# A nanobody at the strand and helices of an ABM domain

A phenylalanine sits on a helix of our target, an ABM domain-containing protein from Acetobacter. With a nearby methionine and isoleucine, it forms a hydrophobic patch beside an exposed stretch of backbone that leads into a strand.

Target sequence: MSEEITVVAFVKAKPGAEQQVADAMKGCVAPTRQEAGNLSYVPQKDQDDPQTFVFVERWVSRQSLNEHMETPHFKAMIASVQDLLDAPVTVHVLKPLAGV

Starting nanobody: QVQLVESGGGLVQAGGSLRLSCAVSGRTSSVYAVGWFRQAPGKEREFVAGITWKGGSTYVADSAKGRFTISRDNAKNSVYLQMDSLKPEDTALYYCAAVAIRLGNLEETFRLIDYWGQGTQVTVSS

Folding the sequences together gives this model.
Amino acid sequence: MSEEITVVAFVKAKPGAEQQVADAMKGCVAPTRQEAGNLSYVPQKDQDDPQTFVFVERWVSRQSLNEHMETPHFKAMIASVQDLLDAPVTVHVLKPLAGV
Amino acid sequence: QVQLVESGGGLVQAGGSLRLSCAVSGRTSSVYAVGWFRQAPGKEREFVAGITWKGGSTYVADSAKGRFTISRDNAKNSVYLQMDSLKPEDTALYYCAAVAIRLGNLEETFRLIDYWGQGTQVTVSS
């Protein structure tokens, strides 16, 4: 279990594209949760900034995240939002700080 | 939709130089980085160099370090690969590539390519 990771991915929609981005992110949920390496996968919206969405994810390993990014459902979600974003998607791959 | 159009390939003698250009057009607000790959006949495609679209941070693969320089011109939405001291083993089809996802360092980021160009041929004669 020392290989488990938390992932936070920031997605910033263009003004007016927020619902389309949200729908695309939601469409990726079910197939992602069927992946053997996925422990949780939750798209969320920022309560103060309507343009900001965040995936909060847990994976069994970095390798399982790498495999996820090669899946057709991930690629399809990215392709569907490419013209709707105000910034590149930023992915942070995280582990707890020591001693917490 | 992001489009990548390469130019500047051609035939050059060993020891010579070429400058490749990649024109980036379309809806580029989601582009994080642009880079170059190459594929020699019978070989797998390999990463050559990359540059972040806004920050200008660069990475050059070991096989090209010291001989190739990557740069960008924000006003022209273009990325350049300056290739100096060319060798016959540099002969390959060179592709421009763009990524929409920042993941780790620049080399790791280029594991997931969102857009590819058509390629431009570089041939280095001995």

None of these binders has been made or tested; structures and outcomes alike are computed. Numbering runs sequentially along each chain rather than following an antibody scheme. Each step edits the baseline, the best design so far, and is compared with it.

## The hydrophobic patch and the acidic loop

We begin in the binder's CDR3, where I101 rests on the target's F74, I78 and V89, while R102 pairs its backbone with V89 and V91 and lies against T90. Would I101L/R102Y be a stronger or a weaker candidate for binding? Much weaker, the prediction says. No reliable bound arrangement emerges, so we cannot inspect contacts or blame either edit alone.

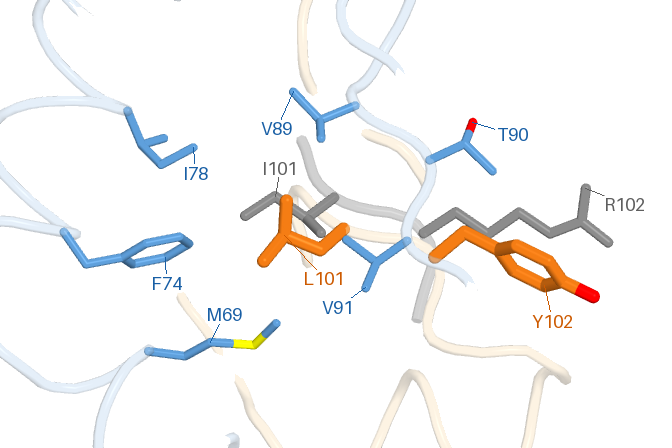
I101L/R102Y near the target's F74, I78 and V89 to V91, with old side chains gray, new ones orange and target residues blue. These views use one predicted model apiece and draw its polar contacts as dashes; the text goes by what most predictions agree on, which may be fewer bonds.

In CDR1, the binder's S29 hydrogen-bonds to the backbone of the target's L85, while its D114, in CDR3, only grazes I78 and Q82. What's the verdict on S29R/D114S? Favorable: much stronger predicted binding, and a new baseline. R29 forms a salt bridge with the target's D86, and S114 makes a backbone hydrogen bond to Q82. The binder's R27 also shifts from D83 to reach D86 and L85, though S30 loses its bond to Q82 and I101 leaves F74. Extra positive charge plausibly suits this acidic loop, but the edits share the credit.

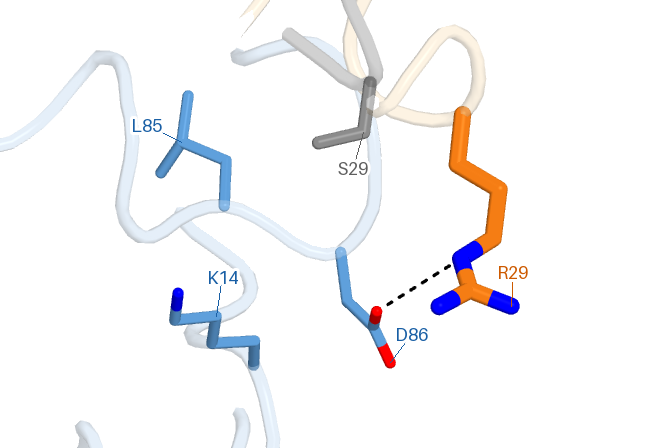
S29R with the target's K14, L85 and D86.

## The strand edge and the helix end

Besides pairing with the strand, the binder's R102 now touches the target's T90 and hydrogen-bonds to H92. Its Y115 lies against Q82 and hydrogen-bonds to D83 and the Q82 backbone. How would you characterise the impact of R102G/Y115F on the bound state? It is greatly destabilised in the model. G102 keeps only the backbone pairing, F115 keeps only the packing, and S114 loses its bond to Q82. Stripping polar groups from both places probably explains the fall.

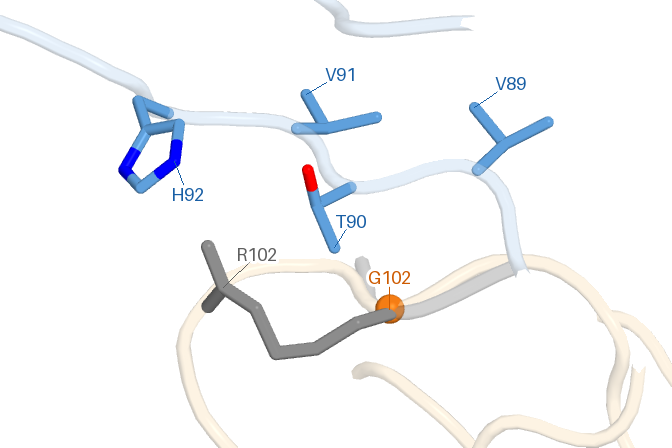
R102G beside the target's V89, T90, V91 and H92.

Now take Y115F alone, which removes just the hydroxyl from the binder's tyrosine at the target's Q82 and D83. Which direction does the affinity move? Downward, by prediction. The ring still lies on Q82, but the hydrogen bonds are gone, suggesting that this polar spot rewards the hydroxyl. The drop is smaller than before, so R102G probably added a cost of its own.

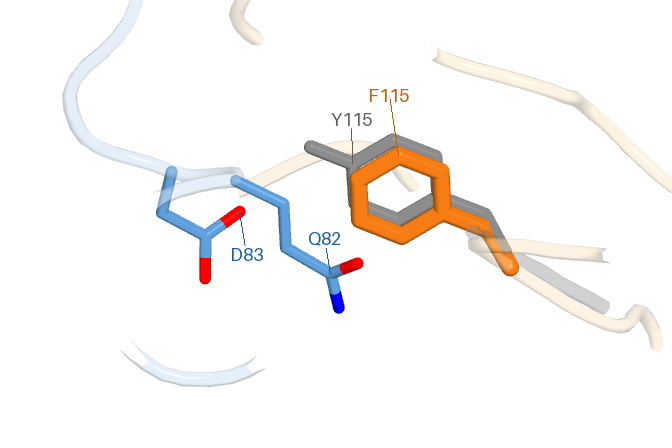
Y115F with the target's Q82 and D83.

The binder's L103 nestles against the target's M69 and V91. Does L103I hurt binding? No, it is predicted to help, and it joins the baseline. I103 keeps those partners and also reaches V93. Isoleucine branches closer to the backbone and favors extended conformations, which may fit it better to this strand.

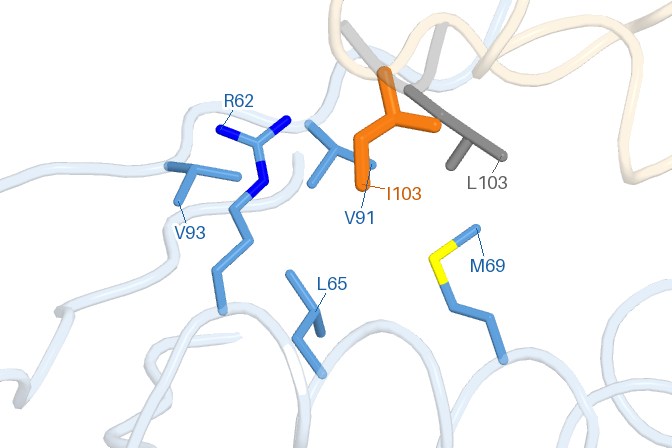
L103I among the target's R62, L65, M69, V91 and V93.

## Around the target's proline

The binder's Y32 leans on the target's P88. Can you predict the consequence of Y32L for target engagement? Probably far weaker engagement, with no dependable placement of the binder. A flat aromatic ring stacks well on proline, and leucine may be unable to replace that face.

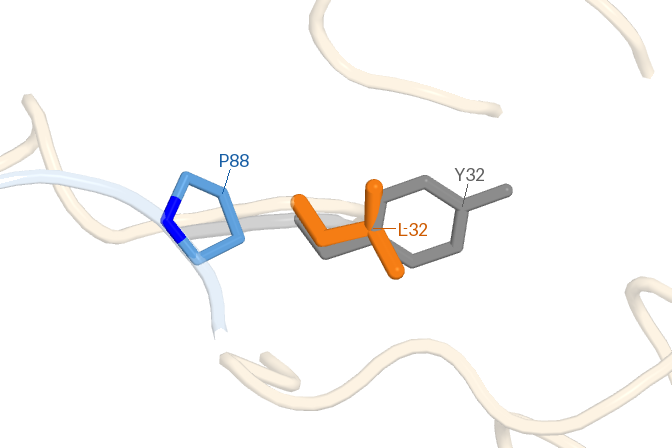
Y32L next to the target's P88.

The binder's A100 makes a backbone-to-backbone hydrogen bond with the target's V89. Would A100G be a stronger or a weaker candidate? Neither; it seems equivalent in the model, and the baseline stays. Glycine makes the same bond, so the methyl group appears dispensable.

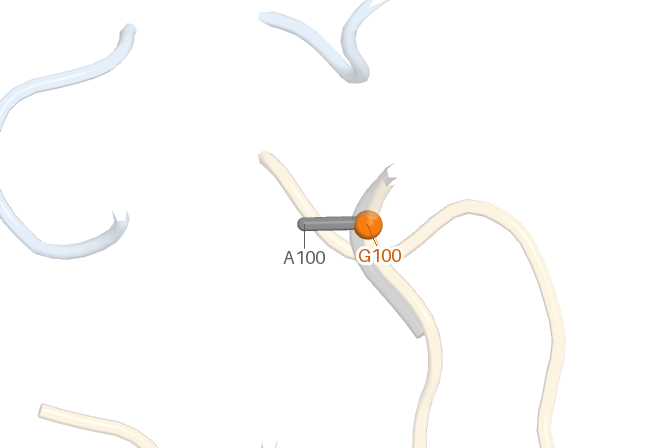
A100G, with no target residue close enough to draw.

The binder's V31 only brushes the target's P88. What's the verdict on V31F? Indifferent: no real change in predicted binding, so we keep valine. The binder's S30 regains its bond to the Q82 backbone, but F31 still only brushes P88. The added bulk apparently finds little to rest against.

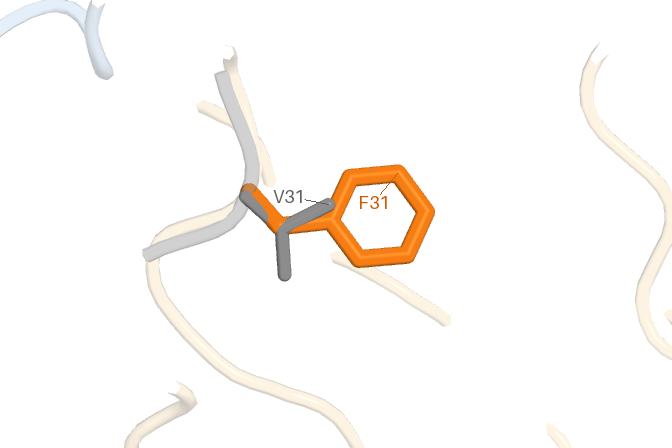
V31F, with no target residue near enough to appear.

## The strand and its flanks

In the current baseline, the binder's R102 pairs with the target's V89 and V91 and makes a further hydrogen bond to the V91 backbone, while I103 touches M69, V91 and V93. How does R102E/I103L affect the bound state? It is predicted to be strongly destabilised. E102 keeps the pairing and touches T90 but lacks the further bond, and L103 loses V93. Undoing the earlier isoleucine gain probably costs something, and glutamate, shorter and opposite in charge, may be a poor substitute for arginine.

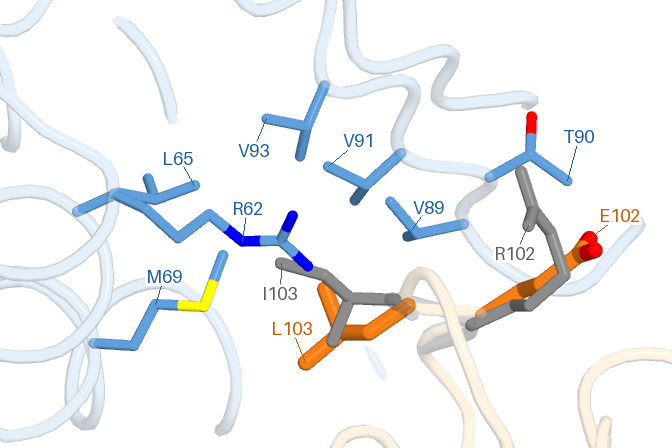
R102E/I103L with the target's M69 and V89, T90, V91 and V93.

The binder's S30 touches the target's L85, its L112 rests on M69 and F74, and its Y115 bonds to Q82 and D83. Which way does the affinity move with S30D/L112Y/Y115P? Sharply downward, by prediction, and no trustworthy complex forms. Proline removes a hydroxyl we have seen matter, aspartate brings negative charge toward an acidic loop, and tyrosine may crowd the patch. We cannot separate these possibilities.

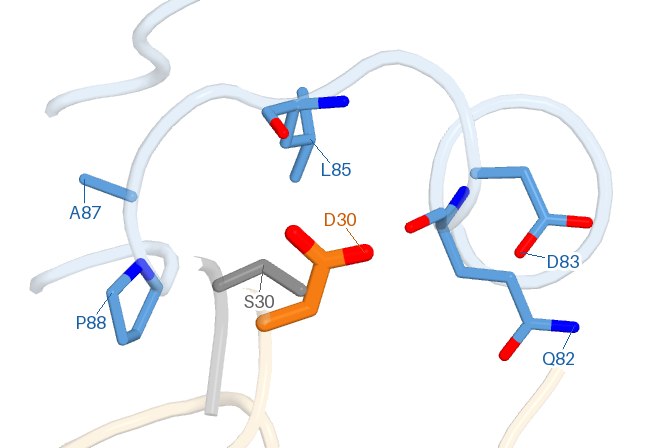
S30D near the target's Q82, D83, L85, A87 and P88.

Consider again the binder's S30 on the target's L85, V31 at the edge of P88, and I103 on M69, V91 and V93. Does S30V/V31I/I103L hurt binding? Yes, it is expected to. V30 spreads onto D86 and A87 and I31 remains peripheral, but L103 holds only M69. Given the earlier comparison of leucine and isoleucine, position 103 is the likeliest cause, though it is not isolated here.

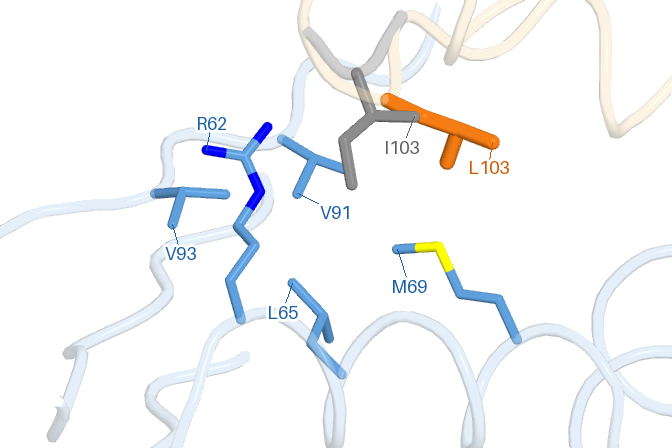
I103L with the target's R62, L65, M69, V91 and V93.

## The outer arc of CDR3

The binder's N105 has no lasting contact with the target. What would you predict for engagement with N105T? Probably no change, and the edit is not kept. Threonine finds no steady partner either, as we might expect from a small polar swap away from the interface.

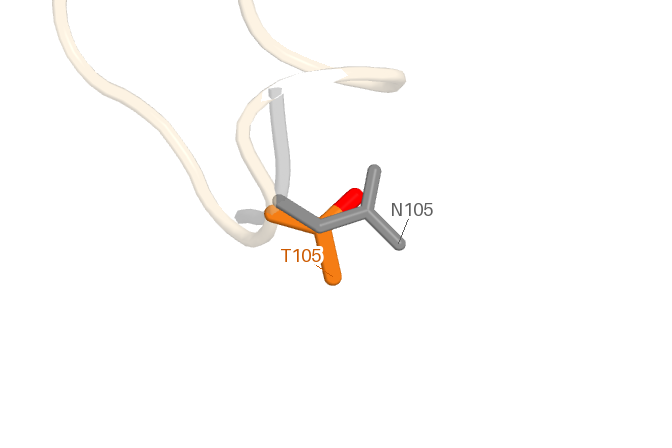
N105T, with no target residue within drawing range.

The binder's A100 bonds to the target's V89 through its backbone, while T109 and F110 make no steady target contact. Would A100G/T109S/F110M be a stronger or a weaker candidate? Stronger, the computation suggests, and all three edits enter the baseline. G100 keeps its bond, and S109 and M110 still lack steady contacts. Elsewhere, I101 regains the target's F74 as L112 leaves it, and R102 settles on T90. Since A100G alone changed little, the other edits or the combination may reshape the loop; direct contacts at the edited positions do not explain the gain.

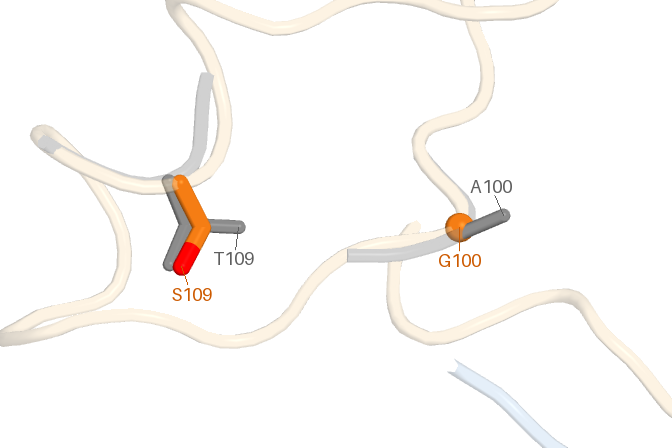
A100G/T109S, with no target residue close enough to show.

The binder's G104 lies just within reach of the target's R62. What's the verdict on G104L? Unfavorable: much weaker predicted binding. Leucine gains no real contact, and the binder's I101 slips off F74. That slip alone hardly explains so large a fall; the loop may need a backbone turn that glycine makes easily.

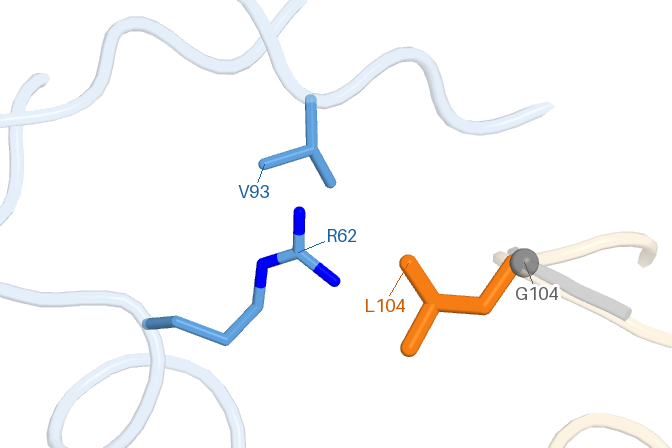
G104L near the target's R62 and V93.

## The helix face and the rim

The binder's S30 touches the target's L85, and its I101 sits on F74, I78 and V89. What does S30F/I101M do to the bound state? It is heavily destabilised in the model. F30 adds contact with Q82 and M101 with V91, yet the binder's S114 and Y115 lose their hydrogen bonds to Q82. The new side chains may displace that polar anchor, so touching more of the target need not mean fitting it better.

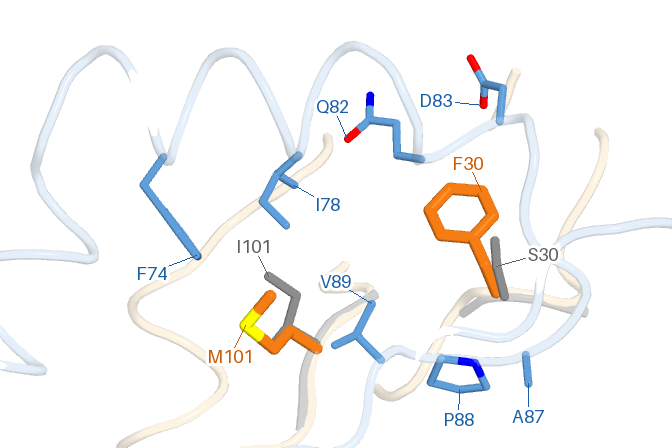
I101M/S30F with the target's F74, I78, Q82 and V89.

The binder's R27 forms a salt bridge with the target's D86, bonds to the L85 backbone and lies against the similarly charged K14. Which direction does the affinity move with R27W? Nowhere; it is predicted to stay put, and we keep arginine. Tryptophan retains the K14 contact and the L85 bond, while I101 loses F74. Relief from charge repulsion may offset the lost salt bridge.

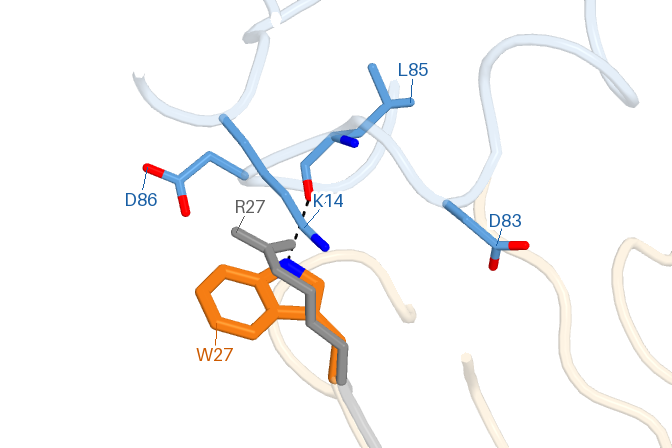
R27W with the target's K14, D83, L85 and D86.

The binder's L112 now rests only on the target's M69. Does L112I hurt binding? No, predicted binding is essentially unchanged, and the baseline stands. I112 also reaches F74, and S114 draws closer to Q82, without a clear benefit. Either aliphatic shape seems adequate here.

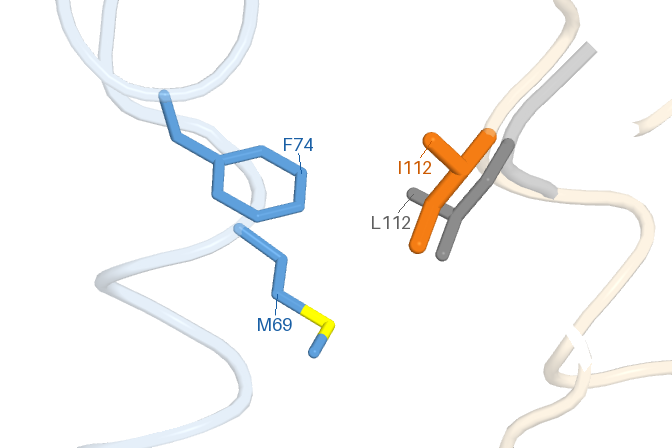
L112I against the target's M69 and F74.

## The whole interface

The best design carries S29R, A100G, L103I, T109S, F110M and D114S. It has a confidently modelled interface and is predicted to bind far better than the starting nanobody.

Final sequence: QVQLVESGGGLVQAGGSLRLSCAVSGRTRSVYAVGWFRQAPGKEREFVAGITWKGGSTYVADSAKGRFTISRDNAKNSVYLQMDSLKPEDTALYYCAAVGIRIGNLEESMRLISYWGQGTQVTVSS

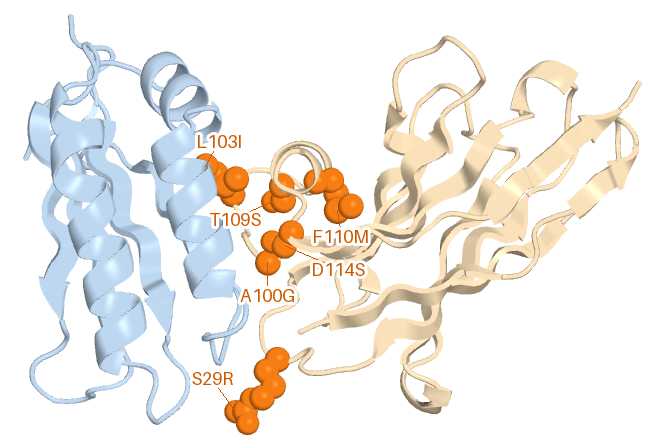
The final complex, with the target pale blue, the binder pale orange and side chains that differ from the start as orange spheres.

So what does this target want? The predictions favor a CDR3 that pairs its backbone with the target's V89 and V91, using a small residue at 100 and arginine at 102. They favor isoleucine at 103 against M69, V91 and V93, and an aliphatic residue at 112 on M69. I101 covers F74, I78 and V89, and both of its replacements fare badly, though each comes with another edit. The binder's E108 keeps a salt bridge to the target's R62 throughout, but is never varied.

Toward the loop, the predictions favor tyrosine at 32 on the target's P88 and tyrosine at 115, with its hydroxyl, at Q82 and D83. Arginine at 29 near D86, together with serine at 114, suits this acidic region. The binder's positions 27, 31 and 105 tolerate the swaps tried.

The models argue against leucine at 32, 103 or 104 and against removing the hydroxyl at 115. Less certainly, because the evidence comes from combined edits, they argue against replacing R102 or S30. Above all, they give little reward for extra hydrophobic contact that comes at the expense of the hydrogen bonds at the target's Q82.